Substitutions at the interface between a minibinder and an AraC-type domain

The target was an AraC-type arabinose-binding/dimerisation domain-containing protein from Gammaproteobacteria: MSLFQNKSDYFLKGEDQLDVFHLGPHGCDVMFSRYEADTAVNTAINAVNCKCLVVQGTLSLTIDQHRTHYQTGDWFEIPRHTEYDLHYNSDCSIIEFWFDPPR

The starting design was a 92-residue minibinder: MIEVSKEGEDEFLATYDDSEIELRVKKEDGMLKIIEYKKDGNIRPLEQKGNAKLEDNKPIAKLPVDKMSEEKLKKLAEKALELFKDVLERLQ

The two are predicted to dock like this:
Amino acid sequence: MSLFQNKSDYFLKGEDQLDVFHLGPHGCDVMFSRYEADTAVNTAINAVNCKCLVVQGTLSLTIDQHRTHYQTGDWFEIPRHTEYDLHYNSDCSIIEFWFDPPR
Amino acid sequence: MIEVSKEGEDEFLATYDDSEIELRVKKEDGMLKIIEYKKDGNIRPLEQKGNAKLEDNKPIAKLPVDKMSEEKLKKLAEKALELFKDVLERLQ
């Protein structure tokens, strides 16, 4: 069952090869996504939680006007209903975990 | 405790808690591949959706990587398993 009903432009680019894997009964979608350098997501809010591992590349995430830089091997999380900006400083390859915890 | 063992050229197996959760990662032809996932001793194939491709009748998750040393690949396997573990625990 996919969790991507409220899509973000940043995570569902039409030209990227997106492999979506559902981890069975756990309610998690895993995406393997590629982003071009200087791609930007401005003022976005996700309906579900997102946790990402930077497989290769560098990017910055801004939440509550606090900007953090991430690089290969780093991970970051964007909680659901949280406003954020993303900027990809390089071409990036990312493993994305999209999940909705039990109520 | 996460342990990472080398299984071949540019291939690592990350395991958590004596094989409770395992993830096999390989770099091949400029691509990072996650080729095997286990939970509780049972092999669980990744279930692909959309326009996924099969390799040897298995869905293979592939992600381009341009340059990655064997040391970085080992560290990445460790981090990927840490993230799988964390997400799975939060879903319970």
């Amino acid at each position: 069952m996919s969790l991507f009903q409220n899509k973000s432009d940043y995570f569902l680019k039409g030209e990227d090869q997106l492999d979506v894997f559902h981890l069975g009964p756990h309610g998690c979608d895993v995406m393997f996504s590629r982003y071009e350098a200087d791609t930007a997501v401005n003022t976005a809010i996700n309906a579900v939680n997102c946790k990402c591992l930077v497989v290769q590349g560098t990017l910055s995430l801004t939440i509550d006007q606090h900007r953090t830089h991430y690089q290969t091997g780093d991970w970051f999380e964007i909680p659901r209903h949280t406003e954020y900006d993303l900027h990809y400083n390089s071409d990036c390859s990312i493993i994305e975990f999209w999940f909705d915890p039990p109520r | 405790m996460i342990e990472v063992s080398k299984e071949g050229e540019d291939e690592f197996l990350a395991t958590y808690d004596d094989s409770e959760i395992e993830l096999r990662v390989k770099k091949e032809d400029g691509m990072l591949k996650i080729i095997e996932y286990k939970k509780d001793g049972n092999i669980r194939p990744l279930e692909q959706k959309g326009n996924a491709k099969l390799e040897d009748n298995k869905p293979i998750a592939k992600l381009p990587v341009d340059k990655m040393s064997e040391e970085k690949l080992k560290k990445l396997a460790e981090k990927a398993l840490e993230l799988f573990k964390d997400v799975l625990e939060r879903l319970q």

The site lay mainly on the target's β-strands. Binder strands covered target Phe21, Phe32 and Val55, while a binder helix crossed a hydrophobic patch formed by target Leu23, Leu53, Phe97 and Phe99, bordered by Lys51 and Glu77. All structures and binding effects described here were computed, and none was measured.

In the A52Q variant, the predicted interaction with the target was weaker than in the starting design. Binder Ala52, on a strand, had only grazed target Asp19. The variant could not be placed reliably on the target, so its contacts offered no explanation.

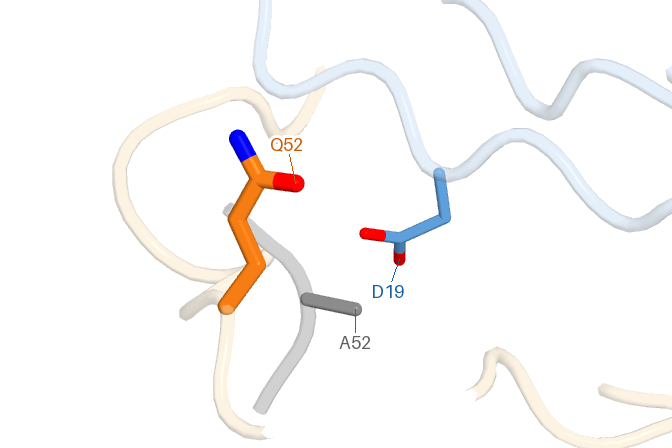
A52Q laid onto the earlier pose beside target Asp19, with the old side chain in gray, the new one in orange and the target in blue. Each close-up shows one of several predicted models, with close polar atoms joined by dashes; only those that persist from model to model count as bonds in the text.

D66K yielded a binder predicted to grip the target more firmly, and it became the current lead. Both aspartate and lysine at this loop position hydrogen-bonded through the backbone to target Gln56. That unchanged contact did not explain the gain, although the reversed charge may have suited the wider electrostatic surroundings.

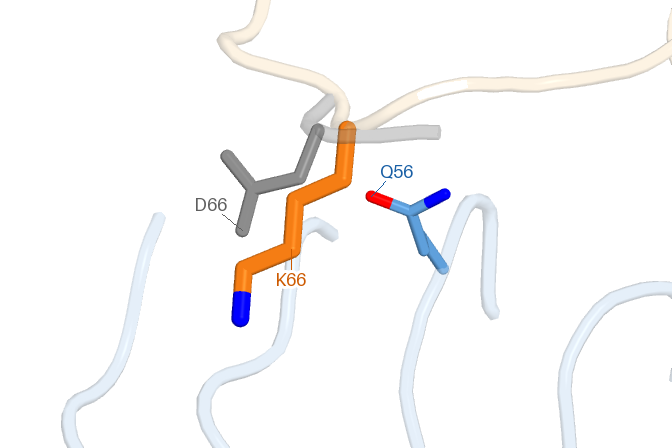
D66K beside target Gln56.

The R90E variant brought neither gain nor loss in predicted binding and was not retained. On the binder helix, Arg90 had formed a salt bridge with target Glu77 while lying near the like charge of target Lys51. Glutamate paired with Lys51 and faced Glu77 instead, and both side chains rested on target Phe99. One attraction and one repulsion had apparently been exchanged for their equivalents. Elsewhere, binder Lys49 lost a salt bridge with target Asp29.

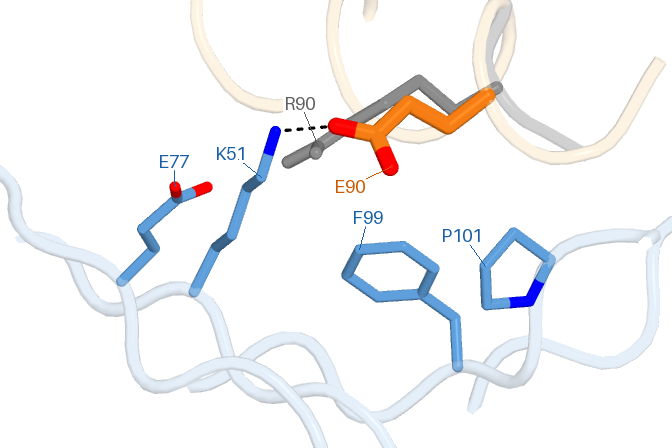
R90E with target Lys51, Glu77 and Phe99.

L32P, compared with the current lead, was predicted to reduce affinity sharply. Binder Leu32 had rested against target Val55, and no dependable binding arrangement emerged with proline. Because proline lacks an amide hydrogen and restricts the backbone, it may have distorted the strand carrying this position.

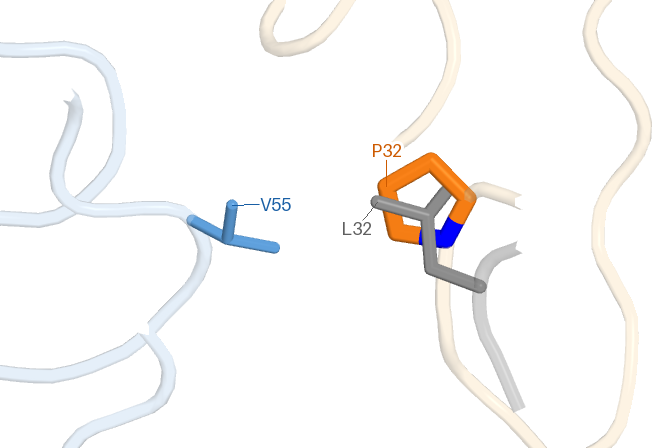
L32P laid onto the earlier pose beside target Val55.

In the L88K variant, the modelled interaction was weakened. Leu88, on the binder helix, had made only glancing contact with target Leu23 and His26, and the variant's placement was uncertain. A charge may have been poorly tolerated beside the hydrophobic face of the helix.

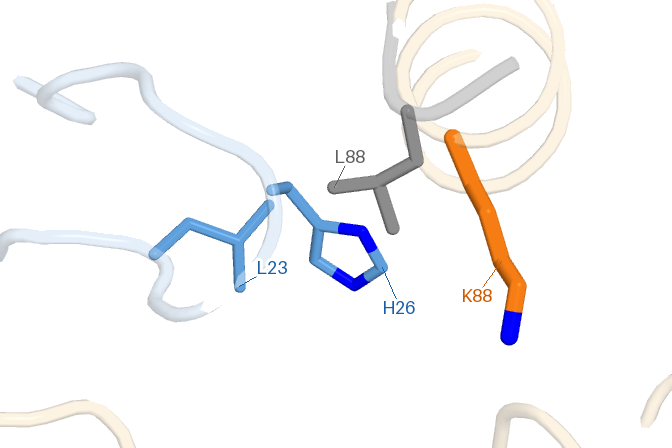
L88K with target Leu23 and His26.

A61F gave a binder expected to hold the target less firmly than the current lead. Ala61, on a binder strand, had touched both target Phe21 and Phe32, whereas phenylalanine kept only Phe32. The salt bridge from binder Lys49 to target Asp29 was also lost. The space beside the two target rings seemed better suited to a methyl group than to a third ring.

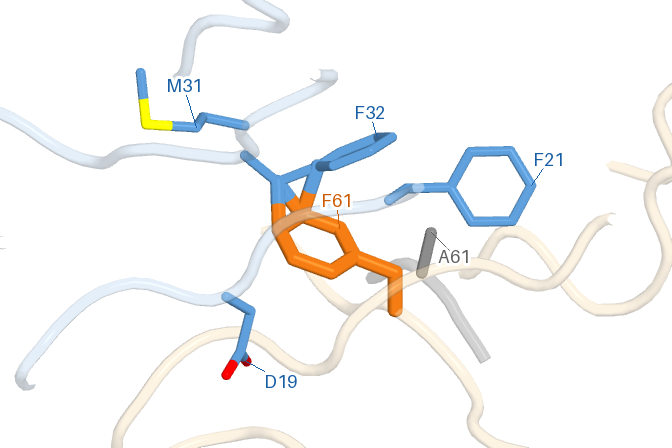
A61F with target Asp19, Phe21, Met31 and Phe32.

The L91N variant was dropped, as it was predicted to bind less well. Near the end of the binder helix, Leu91 had nestled against target His26, Cys28 and Phe99. Polar asparagine was probably a poor replacement on this largely nonpolar surface, although the variant's binding geometry remained unresolved.

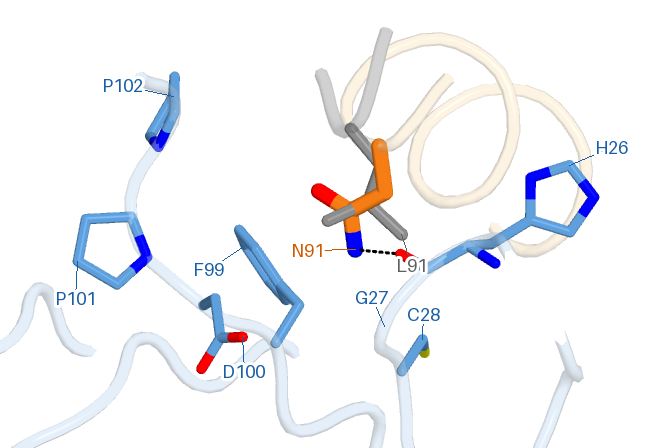
L91N with target His26, Cys28, Phe99 and neighbouring residues.

K49R was predicted to enhance affinity and joined D66K in the current lead. Lys49, in a binder loop, had formed a hydrogen bond to target Ser2, a salt bridge with Asp29, and both packing and a backbone hydrogen bond with Val20. Arginine kept the salt bridge and backbone bond, lay against Ser2, and hydrogen-bonded to the backbone of target Phe4. Its broad guanidinium group may have bridged these partners more readily. Binder Pro64 and Lys66 also gained packing against target Arg34 and Gln56, respectively.

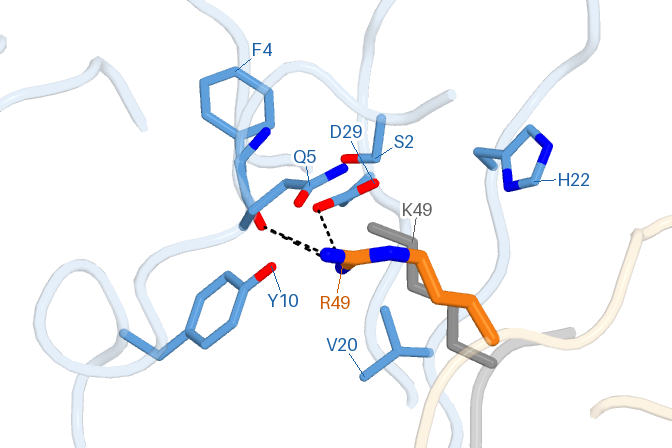
K49R with target Ser2, Phe4, Val20 and Asp29.

In the A52W variant, the computed interaction was greatly weakened. In the current lead, binder Ala52 sat against target Asp19 and Phe21, but tryptophan merely brushed Leu18, Asp19 and Val20. Contacts from binder Leu63 to target Ile94 and from binder Glu82 to target Trp75 also disappeared, suggesting that the bulky indole disturbed the wider fit.

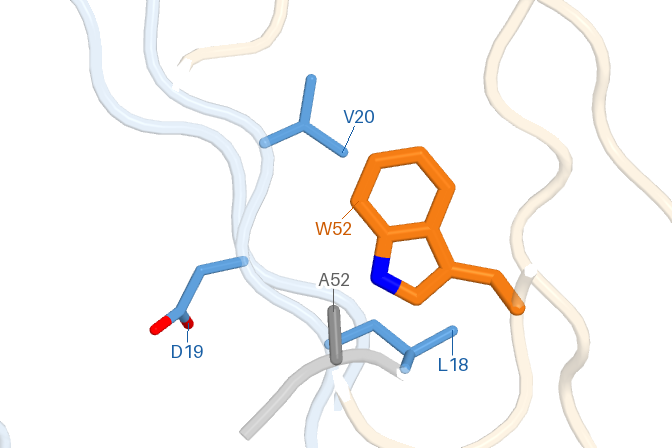
A52W with target Leu18, Asp19 and Val20, the earlier binder laid onto the new pose.

L63F produced a binder with a far looser predicted grip. From its strand, binder Leu63 had fitted among target Phe32, Ser33, Val55, Ser93 and Ile94. No trustworthy complex was obtained with phenylalanine, whose larger, flat side chain may not have fitted a space that accommodated leucine.

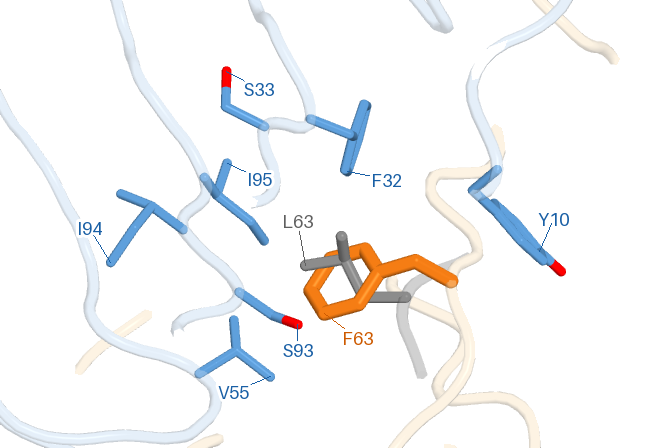
L63F among target Phe32, Ser33, Val55, Ser93 and Ile94.

The A52Y variant was set aside, with poorer predicted binding than the current lead. Tyrosine kept the alanine's contact with target Asp19 but lost that with Phe21, again consistent with limited room at binder position 52.

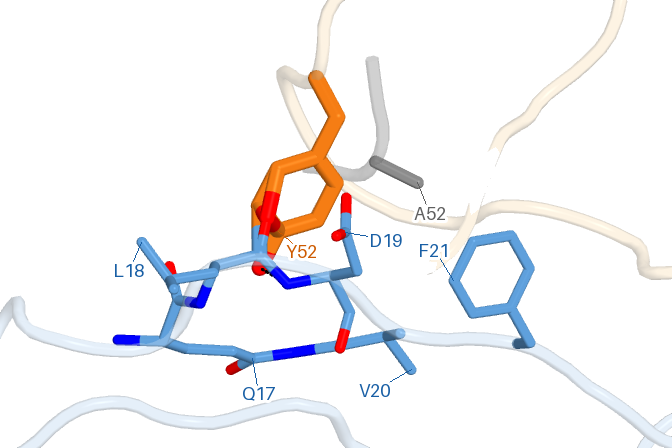
A52Y beside the target segment from Gln17 to Phe21.

V65L was predicted to reduce affinity. Val65, in a binder loop, had lightly touched target Val55 and Gln56, and leucine settled more fully against Val55 alone. Closer local packing therefore did not ensure improvement, and the contacts left the decline unexplained.

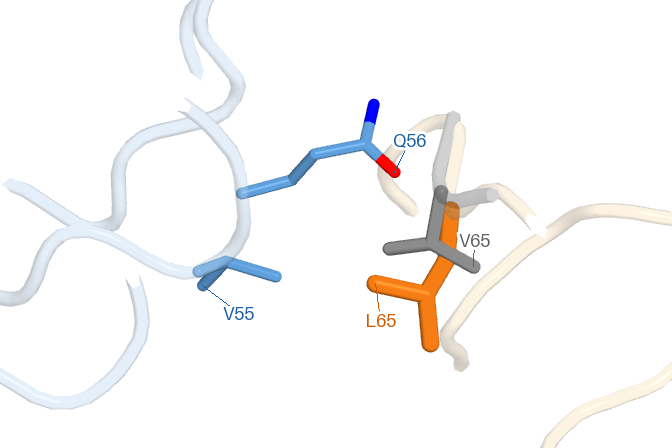
V65L with target Val55 and Gln56.

In the F84V variant, the predicted interaction was much weaker. Phe84 had reached from the binder helix to target Leu23 and Phe97. The variant could not be positioned with confidence, but valine was probably too short to fill the hydrophobic space vacated by the ring, and it is also less favourable in helices.

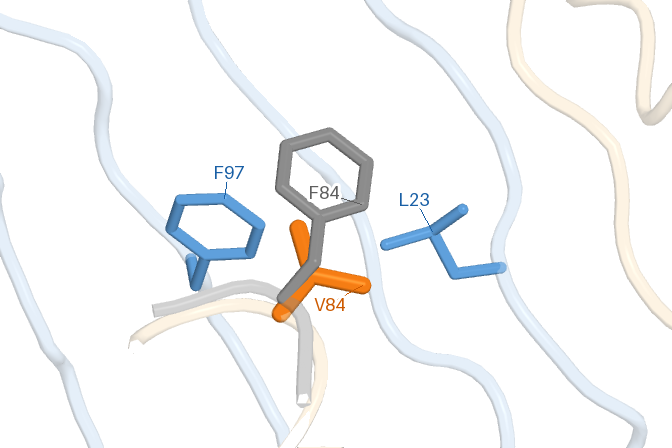
F84V with target Leu23 and Phe97.

L83W yielded a binder modelled as gripping far less firmly than the current lead. Leu83, on the binder helix, had contacted target Lys51, Ile95 and Phe97, and tryptophan added Leu53 and Trp75. New contacts appeared elsewhere too, including a salt bridge from binder Lys66 to target Asp91. However, binder Ile34 lost target Phe32, and binder Leu63 exchanged target Ser33 and Ile94 for Ile95. Accommodating the larger ring may have compromised the seating of the binder strands.

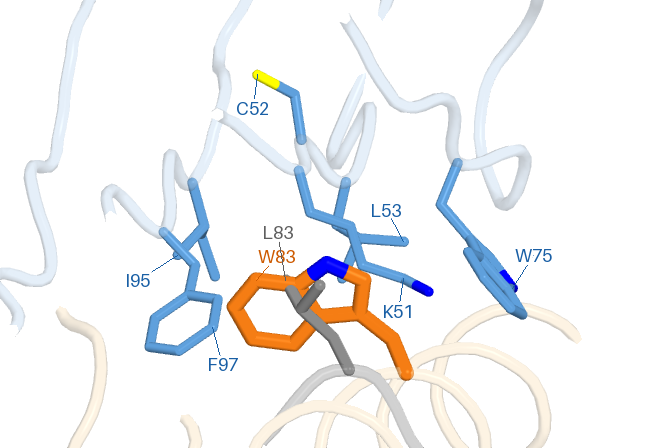
L83W with target Lys51, Leu53, Trp75, Ile95 and Phe97.

The P59I variant was predicted to bind better and became the current lead. Pro59, on a binder strand, had touched only target Phe21, whereas isoleucine reached Phe32 as well. The binder also shifted: its Asn42 gained packing and a backbone hydrogen bond with target Gly24, and its Ile43 met target Phe21. In exchange, binder Leu32, Ile34 and Leu46 left target Val55, Phe32 and Phe21, respectively. Broader aromatic coverage, a more regular strand and the altered seating could each have contributed.

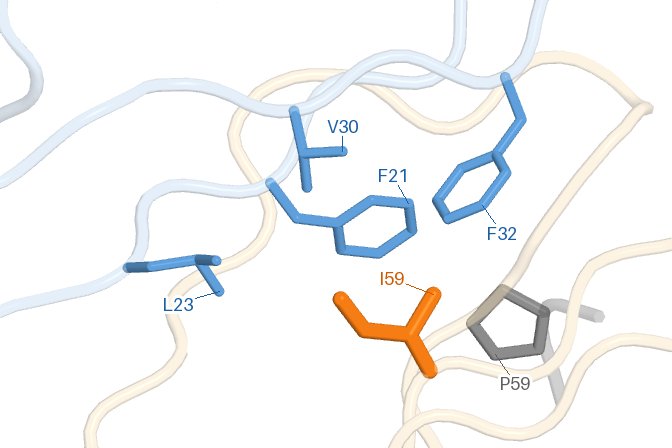
P59I with target Phe21, Leu23, Val30 and Phe32, the earlier binder laid onto the new pose.

A52Y, now made in the lead carrying P59I, was predicted to reduce affinity severely. Binder Ala52 had lain against target Asp19 and Phe21, with a backbone hydrogen bond to Asp19. Tyrosine lost that bond, although it added packing with target Val20 and Phe32 and bonded to the Val20 backbone. Meanwhile, binder Pro45 and Gln48 lost their packing with target Phe21, as did binder Glu47 with target Val20. The ring seemed to gain its contacts at its neighbours' expense.

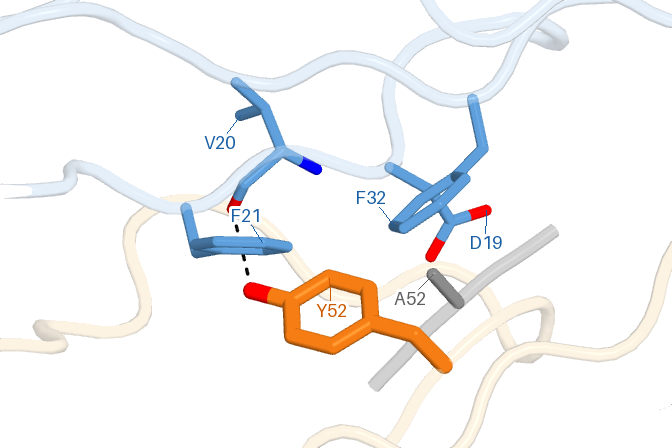
A52Y with target Asp19, Val20, Phe21 and Phe32.

In the G50E variant, the computed interaction was weakened. Gly50, in a binder loop, had hydrogen-bonded through its backbone to target Asp19. Glutamate instead touched and hydrogen-bonded to target Gln17, and binder Leu91 lost contact with target Phe99. The loop may have needed glycine's flexibility, or a negative charge may have been unwelcome near Asp19.

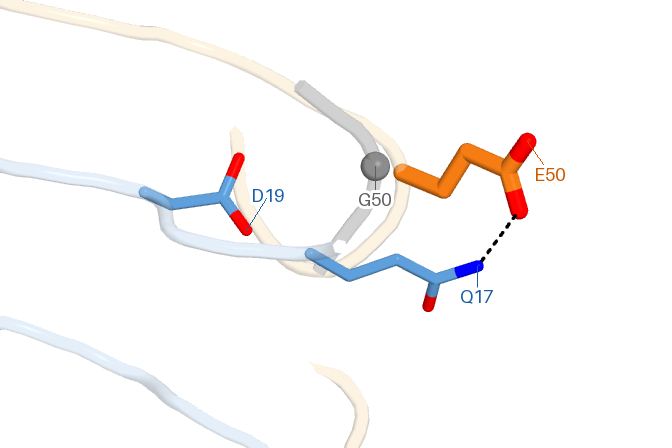
G50E with target Gln17 and Asp19.

The best design overall was D66K/K49R/P59I, which had a confidently modelled interface and was predicted to bind far better than the starting design.

Its sequence was: MIEVSKEGEDEFLATYDDSEIELRVKKEDGMLKIIEYKKDGNIRPLEQRGNAKLEDNKIIAKLPVKKMSEEKLKKLAEKALELFKDVLERLQ

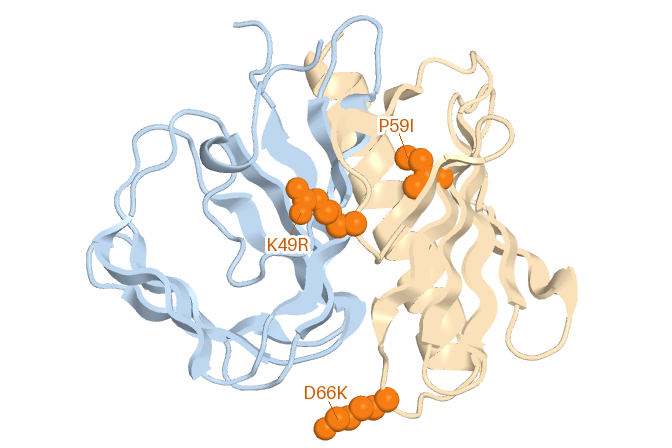
The final complex, with the target in pale blue, the binder in pale orange and the side chains of D66K/K49R/P59I as orange spheres.

Taken together, the predictions favoured a binder that covered this target's hydrophobic strands with side chains of closely matched size. On the binder strands, this meant isoleucine at 59 over target Phe21 and Phe32, alanine at 52 and 61, and leucine at 63 against target Phe32 and Val55. On the helix, it meant Leu83 and Phe84 against target Phe97, and Leu91 beside target Cys28 and Phe99. Backbone hydrogen bonds to the target segment from Asp19 to Gly24 ran alongside this core. In the binder loops, the predictions preferred glycine at 50, lysine at 66 and arginine at 49, although in the final complex Arg49 lay against target Gln17 and Leu18 and no longer paired with Asp29.

The predictions disfavoured larger residues at binder position 52, aromatic rings at 61, 63 and 83, a smaller side chain at 84, leucine at 65, proline in the strand at 32, and polar or charged replacements for the leucines at 88 and 91. Position 90, between opposite target charges, tolerated either sign. Added bulk was best avoided wherever it won local contacts by unsettling the rest of the interface.